User: The target is an N-acetyltransferase from Bacillota: MIRKFEACDIEQVMRIWVKGNIEAHDFIPREYWEAHIPVVREQLLQAEAYVYETDGEIQGFIGMQGDYLAGIFVEKQSRSRGIGKQLLHYVKNIHSVLSLNVYQKNRRAVKFYQQEGFSVVSEDMDEATGQMDYTMSWNSRNCTMI
The starting minibinder is: VNSRRYVRMFFGGRWYDLPADLHSLIIEYGEAVRRGASEEEIEELKREIMRLAREYDIDEEALEEYLERLR

Computed backbone of the complex, before any changes:
Amino acid sequence: MIRKFEACDIEQVMRIWVKGNIEAHDFIPREYWEAHIPVVREQLLQAEAYVYETDGEIQGFIGMQGDYLAGIFVEKQSRSRGIGKQLLHYVKNIHSVLSLNVYQKNRRAVKFYQQEGFSVVSEDMDEATGQMDYTMSWNSRNCTMI
Amino acid sequence: VNSRRYVRMFFGGRWYDLPADLHSLIIEYGEAVRRGASEEEIEELKREIMRLAREYDIDEEALEEYLERLR
């Protein structure tokens, strides 16, 4: 079941956030993600976010910054159950446009977003990490009847 | 110019598009607090953050309140 993020979820969500980023980004030092924990924690407490919960256990979440999709994160043991697609579909019913950034070397995520109707609109180097990323976008007018 | 010159943050009840150098200092401040750095190091980081906020015309009171929440 998908529901709105609540402050009591913060510990489970931060654990998923840290582990998910480290696992997806072996080309970036883990210290990069760990340094972001204090700021991301405070940002999530103020953010539009939704959790996928089964039997009181959070298995994934999606975070938004307006129309910007900050990320989709699913517990490793819960992957391949369509949770990421369900979370994305939930926000597509709320937002008419979405944009995001994804590192090019995160090939699984790039493929997922392309399959979900996002298109690459530009690419550039993320100076903080020295890694190339894509800016991708989705618009409901392009995919409304599918 | 690269597409990541600005990073979005929410504080003071609104969204800001922060220049990347200011955002990086805020990350450093939060990590210094988390690891238990000296008050001297934390205050030096805060001074640099507030200097850049003034330079970029970012709401200084709102940003300072945000930094206090990281403490």

Model: All structures and binding changes here come from computed predictions, not measurements.

User: The binder's R69, in helix 3, forms a salt bridge with target E42. What does R69G do?

Model: Predicted binding is about the same, so the starting design remains the template. G69 makes no stable contact. Binder Y66 now hydrogen-bonds to target E42 instead of V39 and Q43, which may compensate, although binder L70 loses touch with V39.

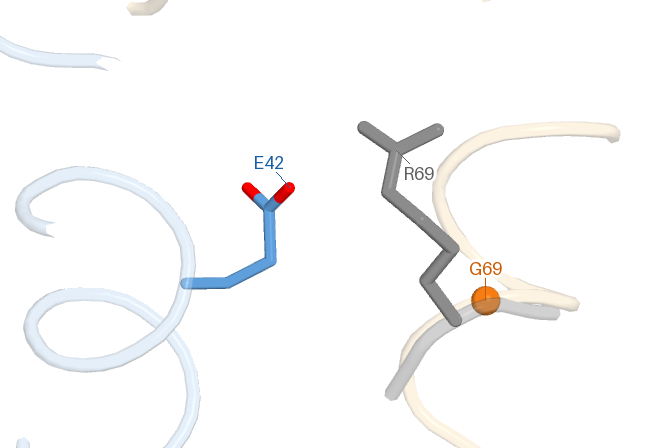
R69G beside target E42, with the old side chain gray, the new residue orange and the target blue. The close-ups each come from a single predicted structure, whose polar contacts are dashed; the text counts only contacts that most of the models share.

User: What about N2K/A20Q? Loop residue N2 rests against target D124, while A20 in helix 1 has no regular partner.

Model: This mutant is a better predicted binder and becomes the template. K2 gives up the D124 contact, and Q20 hydrogen-bonds to target D126. An amide reaching that acidic loop plausibly helps, but neither swap is tested alone.

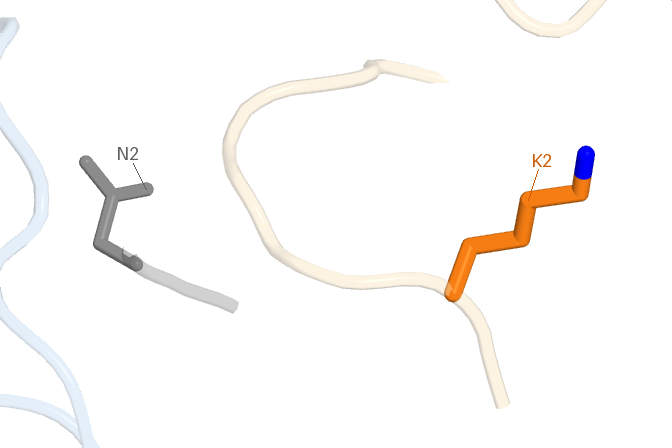
N2K, with the old binder laid onto the new pose and no target residue near enough to draw.

User: I27 in helix 1 sits against target A35, H36 and V39. How does I27W fare?

Model: It brings a large predicted loss, and the binder has no reliable placement. Tryptophan is probably too bulky for a spot where isoleucine fits closely against the target helix.

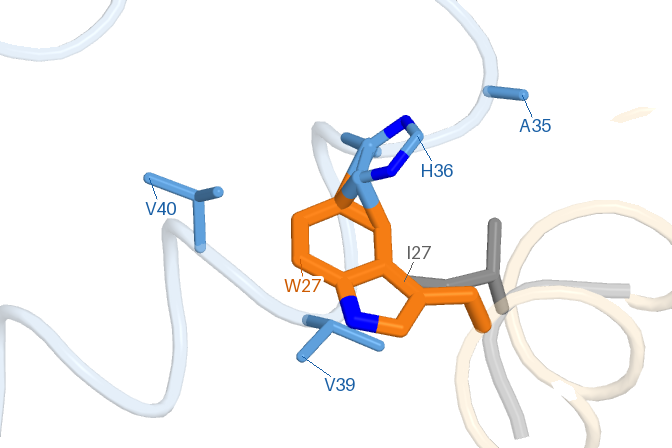
I27W with target A35, H36, V39 and V40.

User: And M9G/W15Q? M9 in strand 1 touches target V39 and Q43, and W15 in strand 2 touches target Q65.

Model: The modelled interaction gets much weaker, with no dependable arrangement of the complex. Both swaps remove nonpolar surface, a likely cause, though this mutant cannot separate their effects.

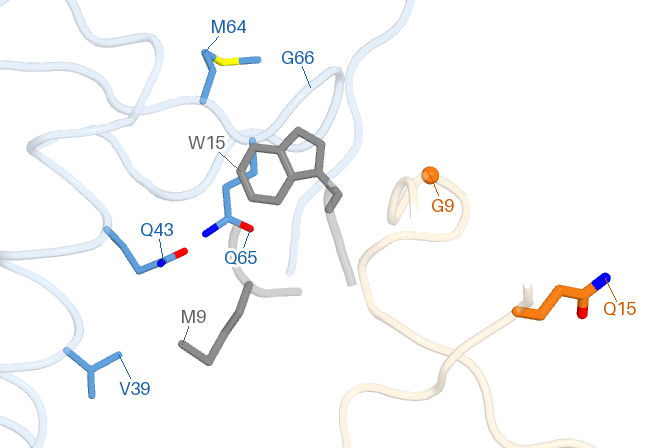
M9G/W15Q laid onto the earlier pose, with target V39, Q43, M64, Q65 and G66.

User: I26 in helix 1 only grazes target V39. What happens with I26R?

Model: It ranks far lower, and its docking is uncertain. A long, charged side chain may be hard to accommodate beside valine, or may disturb the binder's own packing.

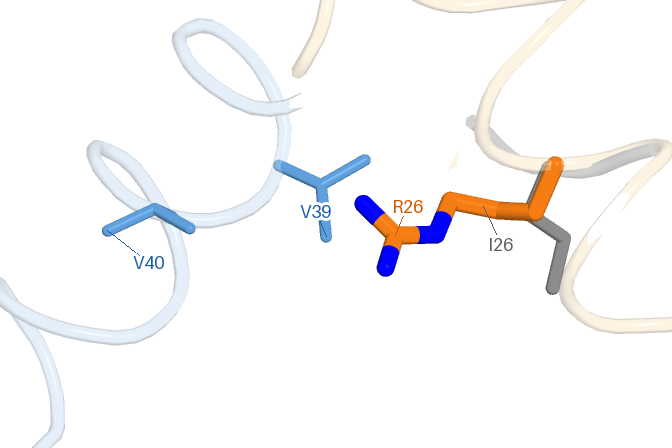
I26R laid onto the earlier pose, near target V39 and V40.

User: H23, in the same helix, lightly brushes target H36. What does H23Q do?

Model: It is predicted to impair binding. Q23 finds no lasting partner and the binder shifts, separating its M9 and F10 from target Q43 and its Q20 from target D126. The histidine ring may help set the docking angle.

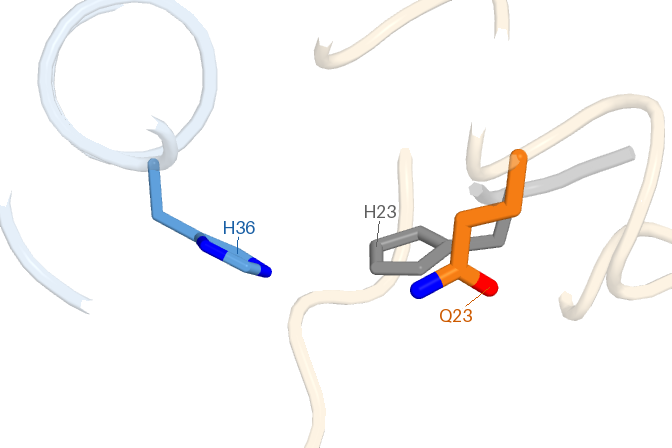
H23Q beside target H36.

User: What about M9G alone, at the strand position touching target V39 and Q43?

Model: This is a poorer predicted binder. It docks differently, with G9 just reaching target N93. Methionine probably anchors the strand, which glycine also makes more flexible. The larger loss with M9G/W15Q suggests that W15 contributes too.

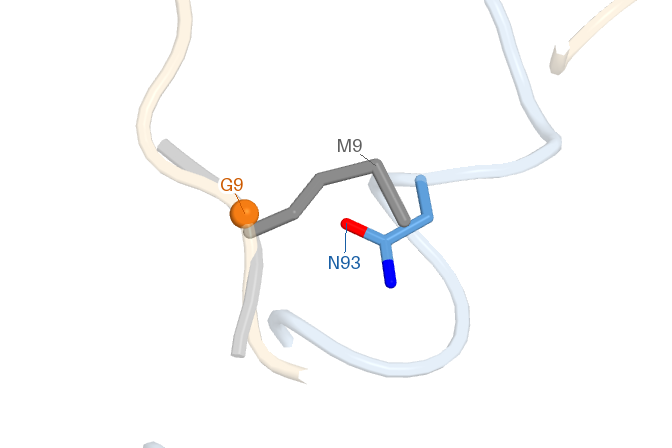
M9G near target N93, with the old binder laid onto the new pose.

User: R8 in strand 1 hydrogen-bonds to the backbone of target Q65, and I26 skims target V39. How does R8N/I26W compare?

Model: Predicted binding falls sharply, leaving no trustworthy pose. Asparagine may be too short to reach that backbone and tryptophan too large for its site. Either could be responsible.

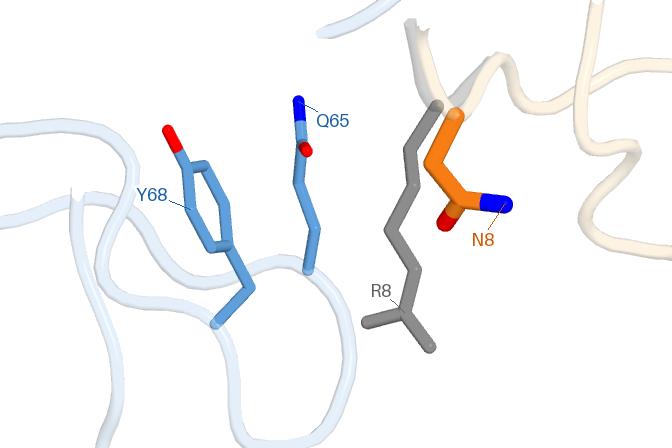
R8N laid onto the earlier pose, with target Q65 and Y68.

User: R71, at the binder's tail, has no consistent target contact. What about R71Q?

Model: The ranking is essentially unchanged, and the template keeps R71. Q71 is just as unengaged, as expected outside the interface.

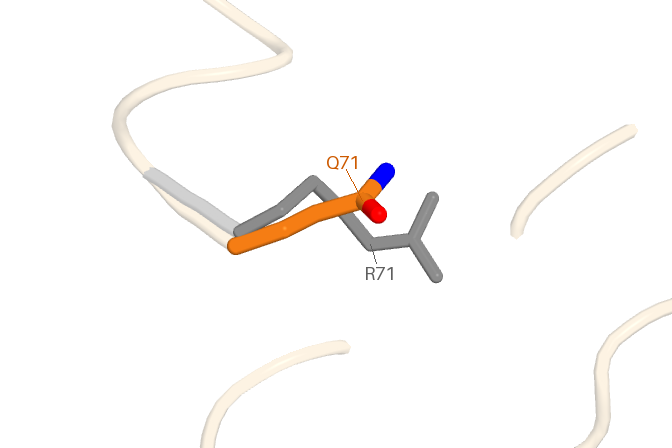
R71Q, with no target residue near enough to draw.

User: In the template, loop residue R4 lies against target D126 and D133, forming a salt bridge with the latter, and Q20 hydrogen-bonds to D126. What does R4H/Q20H do?

Model: It gives a predicted loss. H4 only brushes target D124, and H20 target E127. Histidine, shorter than arginine and mostly neutral, seems a poor partner for these acidic residues, though the blame cannot be divided between the swaps.

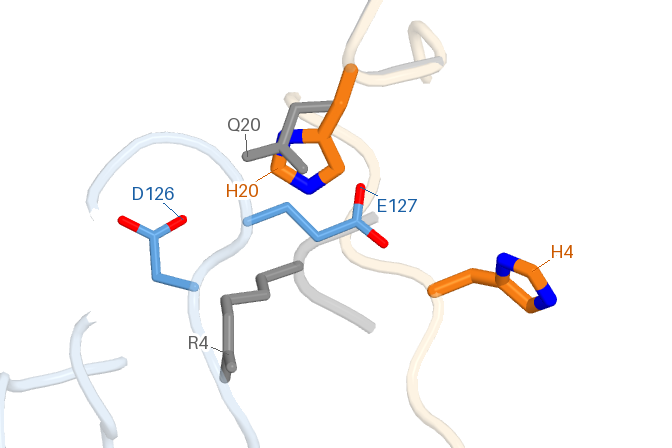
R4H/Q20H near target D126 and E127, with the old binder laid onto the new pose.

User: And R4F alone, replacing that partner of target D126 and D133?

Model: The mutant is a far poorer predicted binder and cannot be placed with confidence. Phenylalanine cannot form a salt bridge, so both replacements of R4 are consistent with a need for positive charge.

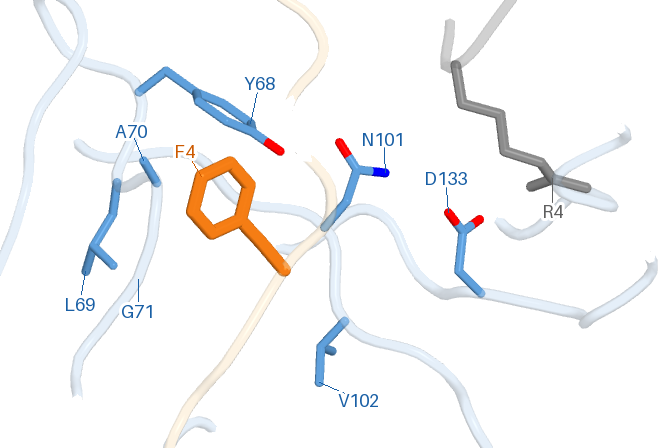
R4F laid onto the earlier pose, with target residues including Y68, N101 and D133.

User: R69 pairs with target E42. What happens with R69S?

Model: It ranks far lower, with no reliable docking. Glycine also removes the salt bridge and is tolerated, so the contacts do not explain this result.

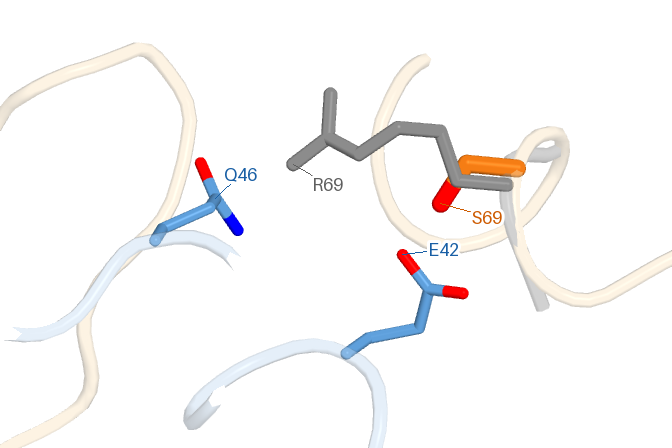
R69S laid onto the earlier pose, near target E42 and Q46.

User: How about R8H/M9Q? R8 bonds to the target's Q65 backbone, and M9 meets target V39 and Q43.

Model: The predicted loss is large, and the binding mode is unresolved. Histidine may lack arginine's reach, and glutamine may be too polar beside valine, but their separate costs are unknown.

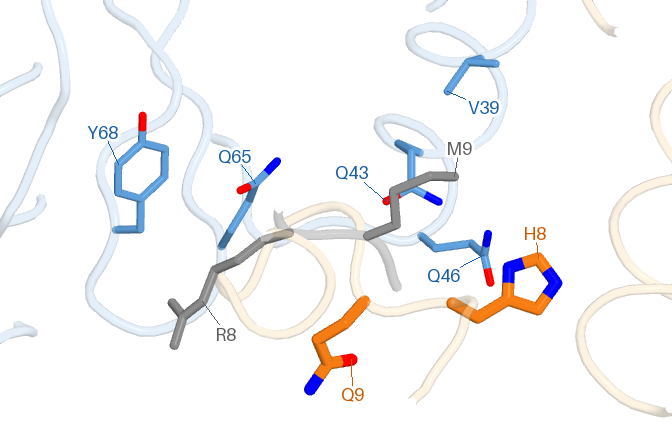
R8H/M9Q laid onto the earlier pose, with target V39, Q43, Q46, Q65 and Y68.

User: Y66 in helix 3 hydrogen-bonds to the backbone of target V39 and leans on E42. What does Y66F do?

Model: It is predicted to improve binding and joins N2K/A20Q in the template. F66 nestles against both V39 and E42. The hydroxyl appears dispensable, and a purely nonpolar ring may sit more comfortably beside valine.

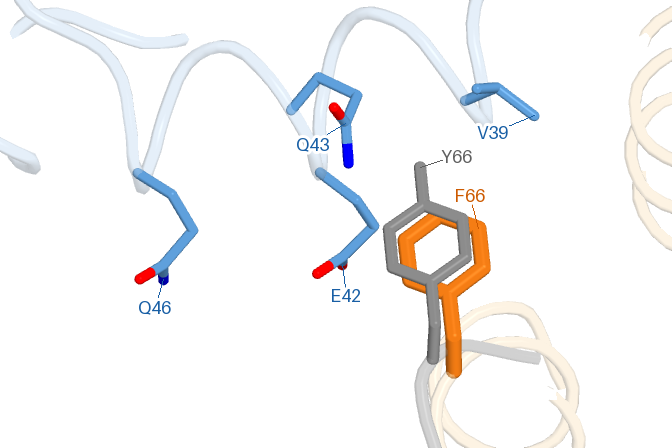
Y66F with target V39, E42, Q43 and Q46.

User: The binder's R34, in helix 1, rests on target P38. What about R34E?

Model: Modelled binding holds about level, so the template stays. The new glutamate still touches P38, suggesting that the contact relies on the side chain's carbons more than on the sign of its charge.

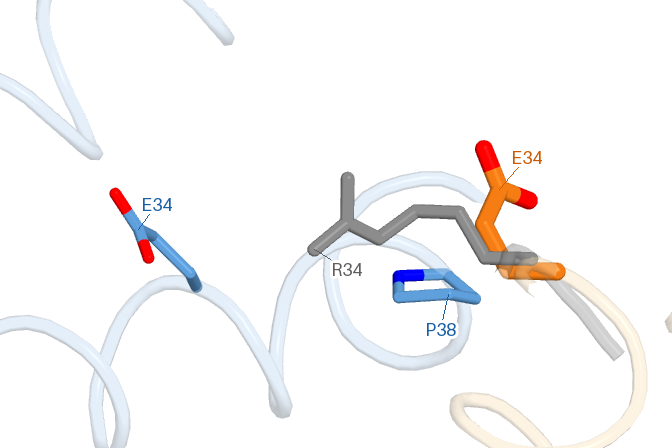
Binder swap R34E beside the target's E34 and P38.

User: Loop residue R5 lies against target D126 and forms salt bridges with D126 and D133, while E31 in helix 1 touches target A35. How does R5F/E31M fare?

Model: The modelled interaction gets far weaker. M31 still meets A35, but F5 moves to target A128, and the shifted binder loses its Q20 bond to D126. Binder S3, R4 and Y6 gain contacts with target E127, T135 and W33, respectively. The lost salt bridges are the likelier cause, although neither swap is isolated.

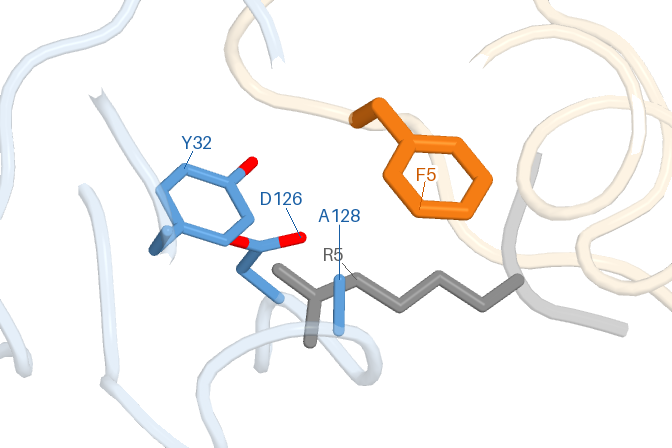
R5F with target Y32, D126 and A128, the old binder laid onto the new pose.

User: What does R34M do at the binder position resting on target P38?

Model: It yields a predicted gain and is carried into the template. M34 keeps the P38 contact. Uncharged methionine probably suits proline's nonpolar ring better than either arginine or glutamate.

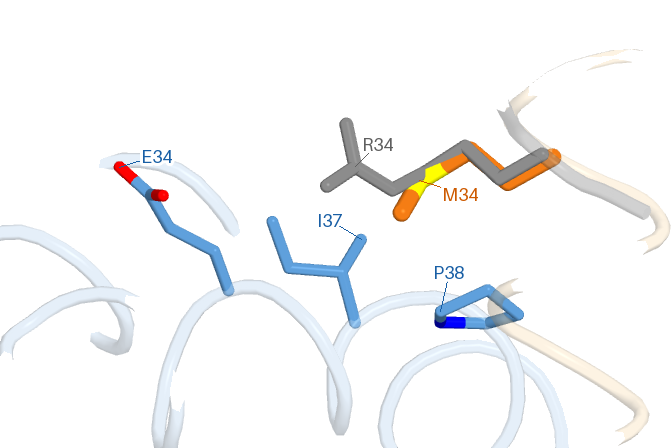
Binder swap R34M with the target's E34, I37 and P38.

User: Which design ranks highest overall?

Model: N2K/A20Q/R34M/Y66F, a far better predicted binder than the start: VKSRRYVRMFFGGRWYDLPQDLHSLIIEYGEAVMRGASEEEIEELKREIMRLAREYDIDEEALEEFLERLR

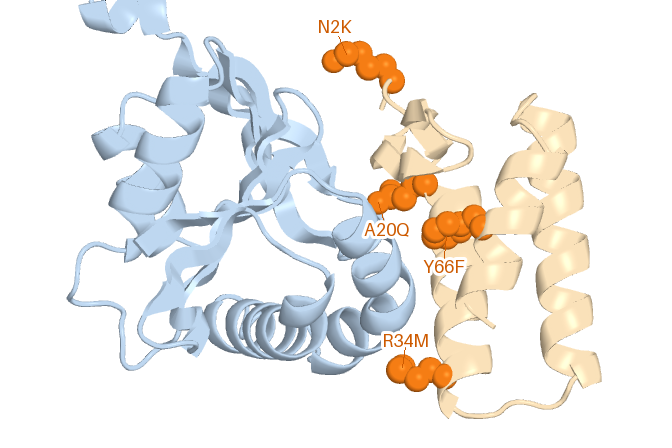
The final complex, with the target pale blue, the binder pale orange and side chains that differ from the start as orange spheres.

User: What does this target want from a binder?

Model: The predictions favor nonpolar packing on the target's helical stretch from A35 to Q46, supplied by binder M9, F10, I27, M34, F66 and L70, with a backbone hydrogen bond from F10 to target Q43. At target Q65, they favor a long hydrogen-bond donor and a large ring, binder R8 and W15. The target's acidic D126 and D133 appear best served by arginines at binder positions 4 and 5 and glutamine at 20, though R4 has no steady contact in the final complex.

They disfavor tryptophan at binder position 27, glycine at 9 and phenylalanine in place of those loop arginines. They also argue for keeping H23 and I26 despite their light contacts, and for caution at R69, where glycine is tolerated but serine is not.